Mutations in a minibinder against a Finegoldia cupin

The target was a cupin type-2 domain-containing protein from Finegoldia.

Target sequence: MNLLEDLNFDENHIIKDTIVRNEKFDIHRIQSKNETSGPYNQDFDEFVVVIKGEAMLNVEGKDVRLKEMDTYFIPKNVVHEVKSTSDECVWLCFAIK

Starting binder sequence: MDEVEFDIKTRKERKEFKKLIKFLIPAVKSEKKKKKGKASEIAKQILEILEELVSELSKLLSQ

In silico complex, binder last:
């Protein structure tokens, strides 16, 4: 799978694909279309990359703008939400188990 | 890393993923050096993952 091919952006929900799965971590591709979601409070550490488009997160009350190819570390138990994304936004997400 | 399953099938796809991962390594190294405590630990784990992925992708591309 090319991370920027076979994109089927859905206006009603995100699309999540698993690229790598093992005992230590997962890697997912996430497709977002004008997404607003959350709040989230997860019990695992996460690293996100916006590989297409852009997004605005709110992490513990602070807005964080991610432009294309920006990265962000989200520690476990940190409340965050997706405030908005571009019409086509693709994430690469690492979840550390 | 005992088993890594890639849902990336073609040689072109593997090359592109490797290029992206290699691009991320310097950024994560910089963040690891700047951060303290928990954030630095996360950055270290991510760096190890990225380096392992480059190694596995290189192995696959050499076949």
């Amino acid at each position: 799978m090319n991370l920027l091919e076979d994109l089927n952006f859905d206006e009603n929900h995100i699309i999540k694909d698993t690229i790598v799965r093992n005992e230590k971590f997962d890697i997912h591709r996430i497709q977002s279309k004008n997404e607003t979601s959350g709040p989230y409070n997860q019990d695992f550490d996460e690293f996100v990359v916006v590989i297409k488009g852009e997004a605005m997160l709110n992490v513990e009350g602070k807005d964080v703008r991610l432009k294309e190819m920006d990265t962000y570390f989200i520690p476990k138990n940190v409340v965050h939400e997706v405030k908005s994304t571009s019409d086509e936004c693709v994430w690469l997400c690492f979840a550390i188990k | 890393m005992d088993e890594v399953e890639f849902d990336i099938k073609t040689r072109k796809e593997r090359k592109e993923f490797k290029k992206l991962i290699k691009f991320l390594i310097p950024a994560v190294k910089s963040e690891k050096k700047k951060k303290k405590g928990k954030a630095s630990e996360i950055a270290k784990q991510i760096l190890e993952i990225l380096e392992e992925l480059v190694s596995e992708l290189s192995k696959l591309l050499s076949q």

All complexes described here were modelled, and the binding outcomes drawn from them are predictions rather than measurements.

Design 1. The predicted outcome of E52F was a much more stable complex. Glu52, in the binder's second helix, had made no lasting contact, whereas Phe52 rested against target Phe25. Binder Glu5 also gained a backbone hydrogen bond and a salt bridge with target Arg21, and binder Phe17 reached target Val20, although binder Leu53 left target Ile27. Pairing two aromatic rings probably extended the nonpolar interface. This design became the baseline.

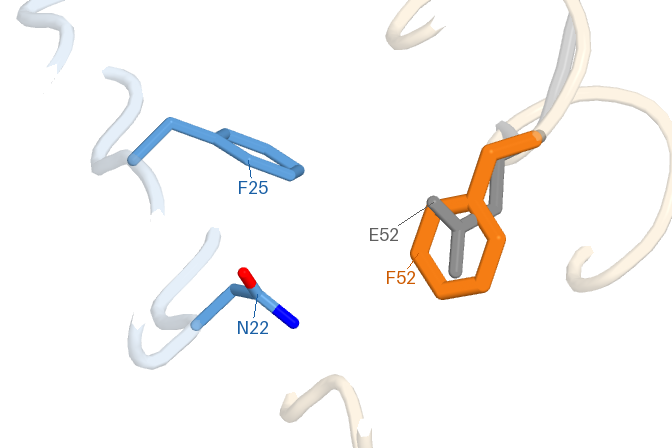
E52F beside target Asn22 and Phe25, with the old side chain in gray, the new one in orange and target residues in blue. Throughout, dashed lines are the polar contacts of just the one model drawn; the text follows the consensus of the predictions, so the two can differ.

Design 2. Judged against the baseline, the K12R variant's predicted hold on the target was far looser. Lys12, in the binder's first helix, had no regular partner, and Arg12 formed a salt bridge with target Glu5. That apparently favorable contact did not explain the loss. Lys12 was retained.

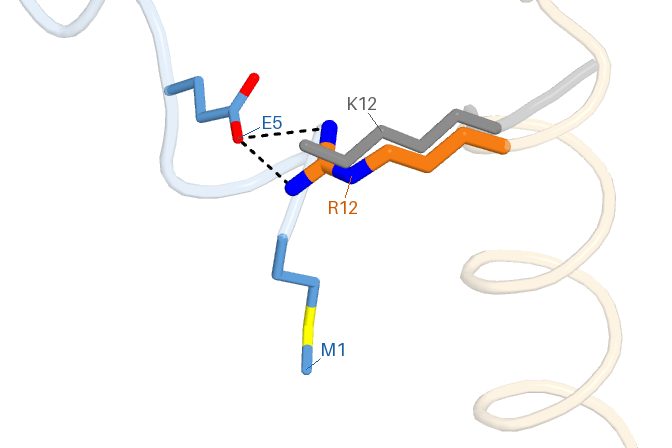
K12R with target Met1 and Glu5.

Design 3. The sequence containing E16S was predicted to bind much more loosely. Glu16, in the binder's first helix, had only grazed target Met1, while Ser16 made a hydrogen bond to target Asn2. The contacts offered no clear cause, though serine's weaker preference for helices may have contributed. The mutation was dropped.

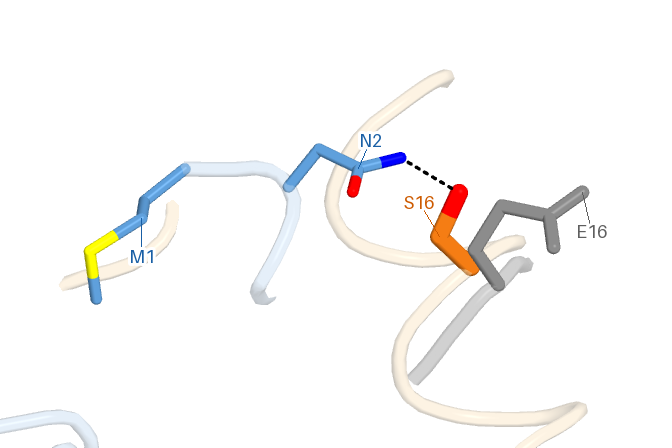
E16S near target Met1 and Asn2.

Design 4. With D7N and A27K installed, the design was expected to be a superior binder. In the binder's opening loop, Asn7 preserved the backbone hydrogen bond and packing that Asp7 had made with target Ile19, and traded a salt bridge with target Arg21 for a hydrogen bond to the backbone of target Thr18. In the first helix, where Ala27 had lacked a consistent partner, Lys27 hydrogen-bonded to the backbone of target Met69. Either mutation could have supplied the gain, and both entered the baseline.

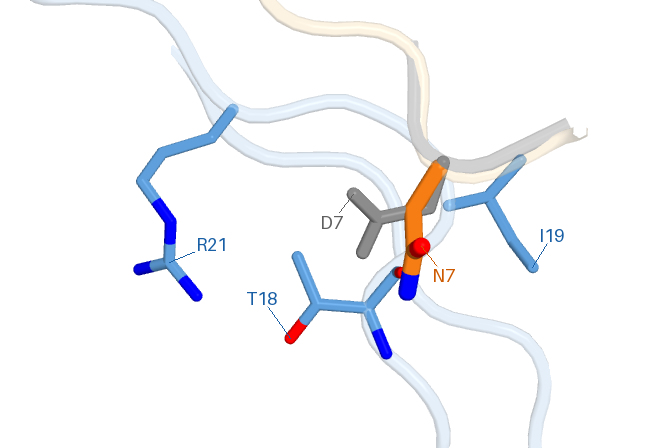
D7N with target Thr18, Ile19 and Arg21.

Design 5. When introduced into this binder, K27E severely impaired predicted binding. Binder Lys27 had bonded to the backbone of target Met69, but the variant could not be placed reliably on the target. Lysine can donate a hydrogen bond to a backbone carbonyl, whereas charged glutamate cannot and may have been repelled. Lys27 stayed.

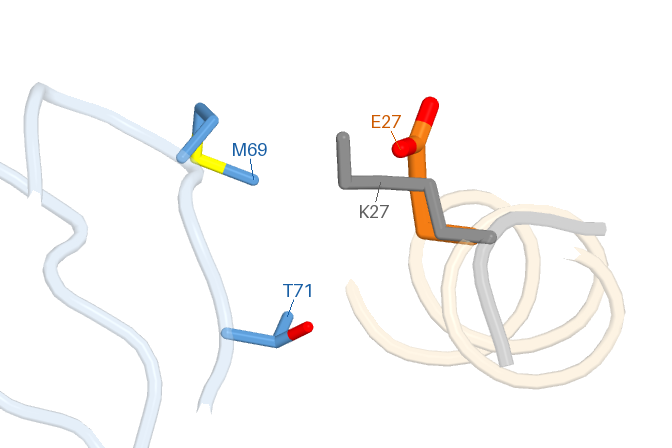
K27E, overlaid on the earlier design's pose, with target Met69 and Thr71.

Design 6. The computed outcome of I42R was a complex of about the same stability. Ile42, in the binder's second helix, had lain against target Asp45, Phe73 and Pro75. Arg42 kept the latter two contacts, presumably through the hydrocarbon stretch of its side chain, and formed no salt bridge with Asp45. Contacts elsewhere were both gained and lost, and the baseline was kept.

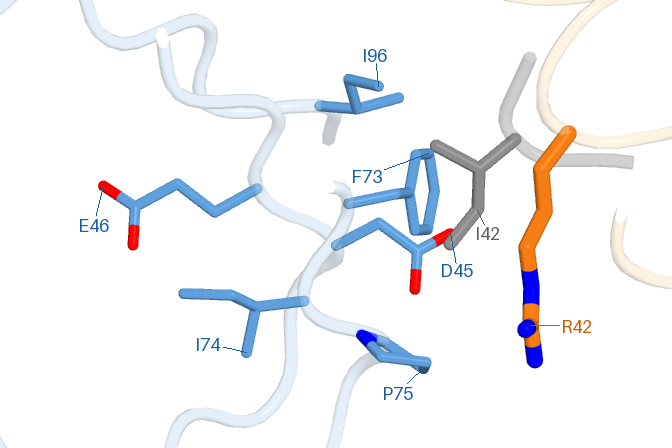
I42R among target Asp45, Phe73, Pro75 and their neighbors.

Design 7. Compared with the baseline, the F17Y variant had a far weaker modelled grip. Phe17, in the binder's first helix, had nestled against target Leu3, Ile19 and Val20, and Tyr17 lost Val20. Despite new contacts elsewhere, binder Glu3 lost its hydrogen bond to target Asn22, and binder Glu5 lost its backbone bond and salt bridge with target Arg21. The added hydroxyl probably suited this nonpolar patch poorly and disturbed the opening loop. Phe17 was retained.

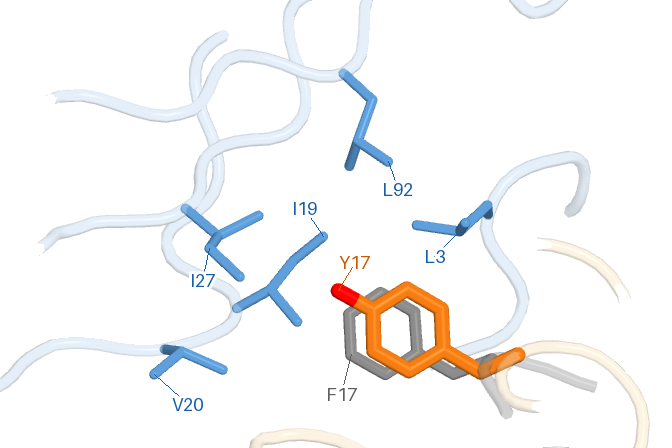
F17Y with target Leu3, Ile19, Val20, Ile27 and Leu92.

Design 8. The sequence containing I42L bound with essentially unchanged predicted tightness. Binder Leu42 still touched target Asp45 and Phe73 but no longer Pro75. Binder Leu20 and Val28 gained contacts with target Met69 and Phe73, respectively, while binder Gln45 lost target Ile96. A nonpolar side chain of equal size seemed an adequate substitute, but it was not adopted.

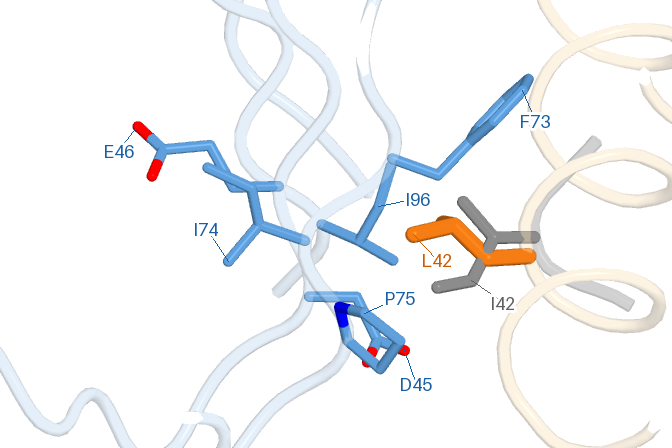
I42L with target residues including Asp45, Phe73 and Pro75.

Design 9. With I42A in place, the design was predicted to be an inferior binder. Binder Ala42 reached only target Phe73, and binder Lys38 also lost target Pro75. Binder Val28 and Glu31 lost their contacts with target Phe47 and Phe73, but the tolerated arginine variant had shared those losses. Taken together, the substitutions suggested that position 42 needed enough bulk to reach beyond Phe73. Ile42 stayed.

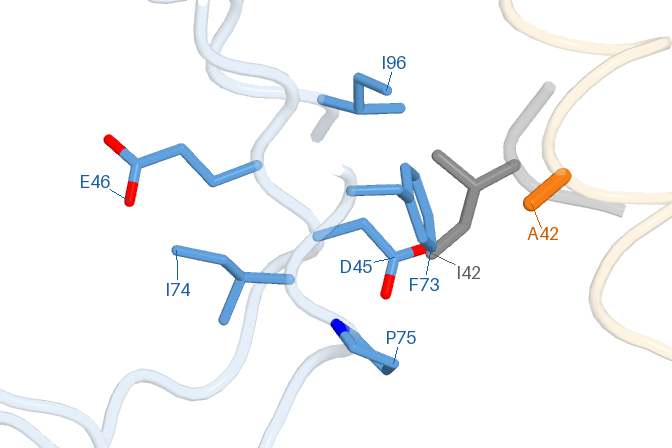
I42A beside target Asp45, Phe73, Pro75 and surrounding residues.

Design 10. Introduced together, E13I and L53I greatly impaired predicted binding. Binder Glu13, in the first helix, had touched target Asn2 and sat near the like charge of target Asp6, while binder Leu53, in the second, had leaned on target Phe25. The variant gave no trustworthy bound arrangement, so its contacts were unknown and neither mutation could be singled out. Both were discarded.

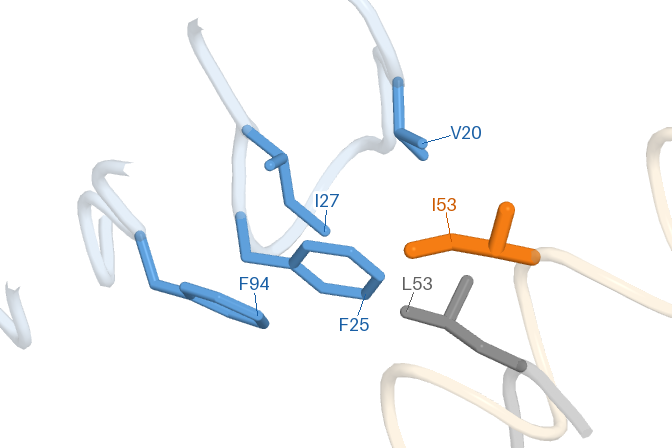
L53I, superimposed on the earlier design's pose, with target Val20, Phe25, Ile27 and Phe94.

Design 11. K12T left the predicted stability of the complex about the same. Binder Lys12 had only brushed target Glu5, and Thr12 made no persistent contact. Position 12 thus appeared to contribute little directly, although the arginine result showed that it was not freely replaceable. The baseline stood.

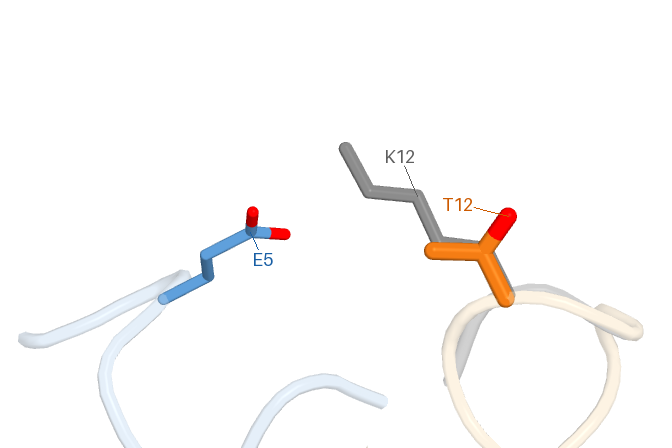
K12T with target Glu5.

Design 12. Judged against the baseline, the I8K variant's computed hold was much looser. Ile8, in the binder's opening loop, had made slight contact with target Ile19, and Lys8 found no stable partner. Binder Leu53 regained target Ile27, but binder Glu3 and Glu5 lost their bonds to target Asn22 and Arg21. The nonpolar isoleucine may have helped position the loop in a way that charged lysine could not. It was retained.

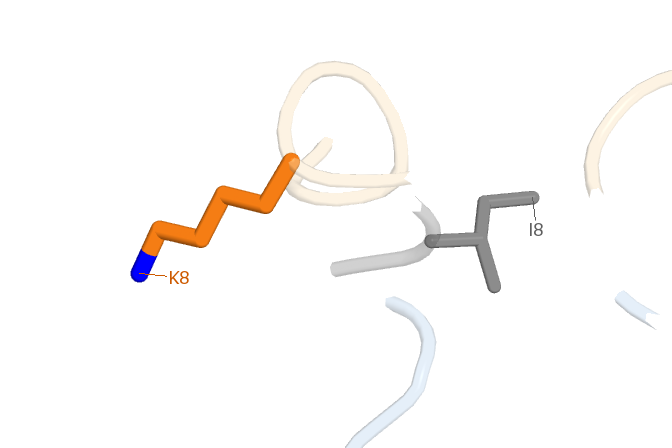
I8K, with the old binder overlaid on the new pose and no target residue near enough to draw.

Design 13. The sequence containing E5D and L50N was predicted to bind far more loosely. In the binder's loop, Glu5 had made a backbone hydrogen bond and a salt bridge with target Arg21, and in its second helix Leu50 had packed against target Phe94. No dependable model of the new complex emerged. A polar asparagine facing an aromatic ring, a shortened acidic side chain, or both could have been responsible. Neither mutation was kept.

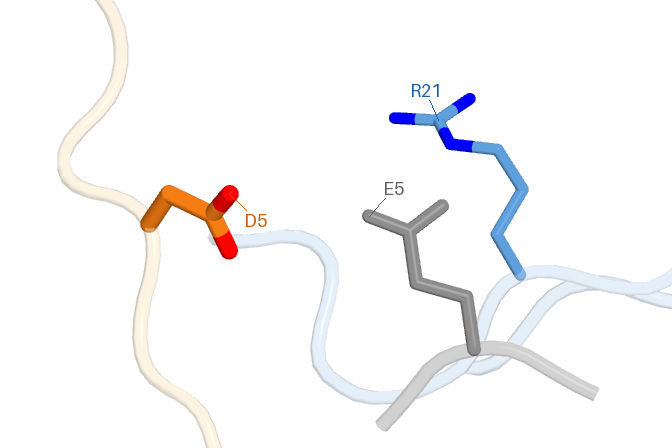
E5D, placed on the earlier design's pose, with target Arg21.

Design 14. With D2G installed, the design was predicted to be a better binder. Asp2, in the binder's opening loop, had held no steady contact, and Gly2 lightly touched target Asn22 and Glu23. Asp2 had lain near Glu23 in the starting complex, so relief of charge repulsion was a plausible cause, as was glycine's greater backbone freedom. D2G joined the baseline.

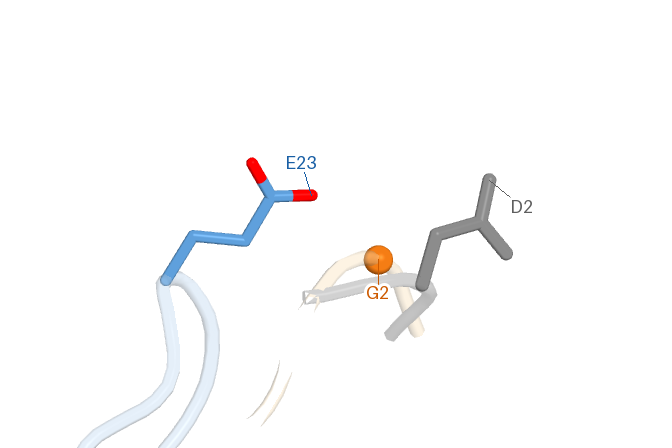
D2G near target Glu23.

Design 15. When introduced into this binder, E13L sharply weakened predicted binding. Binder Glu13 had rested on target Met1 in the current baseline, and the variant's position on the target was too uncertain to assign contacts. Leucine may have suited the polar surroundings of the target's amino terminus poorly, a reading also consistent with the earlier design carrying E13I. Glu13 stayed.

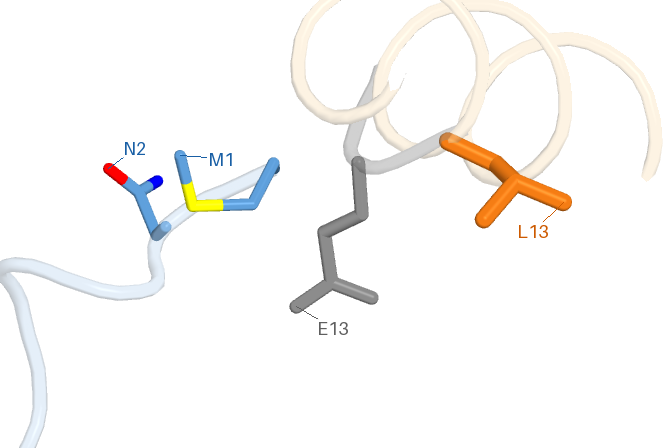
E13L, overlaid on the earlier design's pose, with target Met1 and Asn2.

Design 16. The predicted outcome of E5Y was a complex of roughly unchanged stability. Binder Glu5, which no longer formed a salt bridge in this baseline, had packed against target Arg21 and shared a backbone hydrogen bond with it. Tyr5 did both, suggesting that these contacts mattered more than the negative charge. The mutation was not adopted.

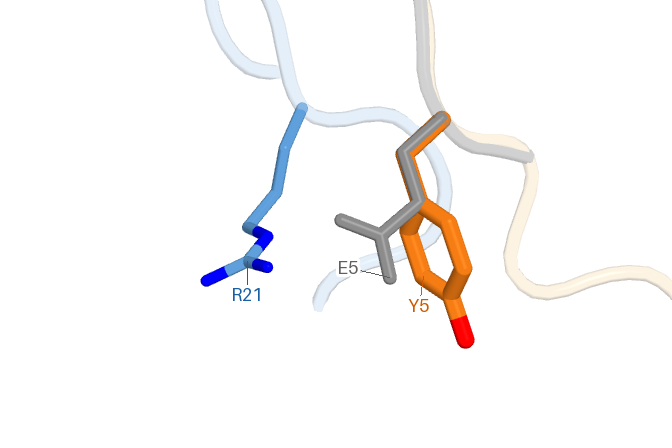
E5Y beside target Arg21.

The best design overall was design 14, which carried D2G, D7N, A27K and E52F. Its interface was modelled with confidence, and it was predicted to bind far better than the starting binder.

Final binder sequence: MGEVEFNIKTRKERKEFKKLIKFLIPKVKSEKKKKKGKASEIAKQILEILEFLVSELSKLLSQ

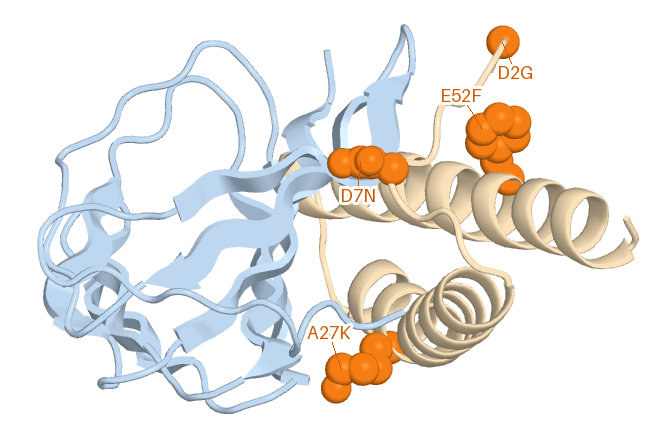
The whole final complex, with the target in pale blue, the binder in pale orange and side chains that differ from the start as orange spheres.

The predictions favored a binder that covered the target's nonpolar strands with nonpolar side chains. Binder Phe17 lay on target Leu3, Ile19 and Val20, an aromatic ring at binder position 52 met target Phe25, and isoleucine, leucine or arginine at binder position 42 covered target Phe73 and part of its surroundings. Binder Ile46, Ile49, Leu50 and Leu53 extended this cover across target Phe25, Phe47, Phe73 and Phe94, although none was mutated alone.

The favored polar contacts were largely to the target's backbone. Binder positions 5 and 7 paired with target Arg21 and Ile19, and position 5 accepted glutamate or tyrosine. Binder Asn7 and Lys27, beneficial as a pair, bonded to the backbones of target Thr18 and Met69, and glycine was preferred to aspartate at binder position 2.

The predictions disfavored giving the binder an acid at position 27, a ring hydroxyl at 17, a lysine at 8, a leucine at 13 or a side chain as small as alanine at 42, as well as the pairs E13I with L53I and E5D with L50N. They also disfavored Arg12 and Ser16 in the binder, each of which added a polar contact yet greatly weakened predicted binding.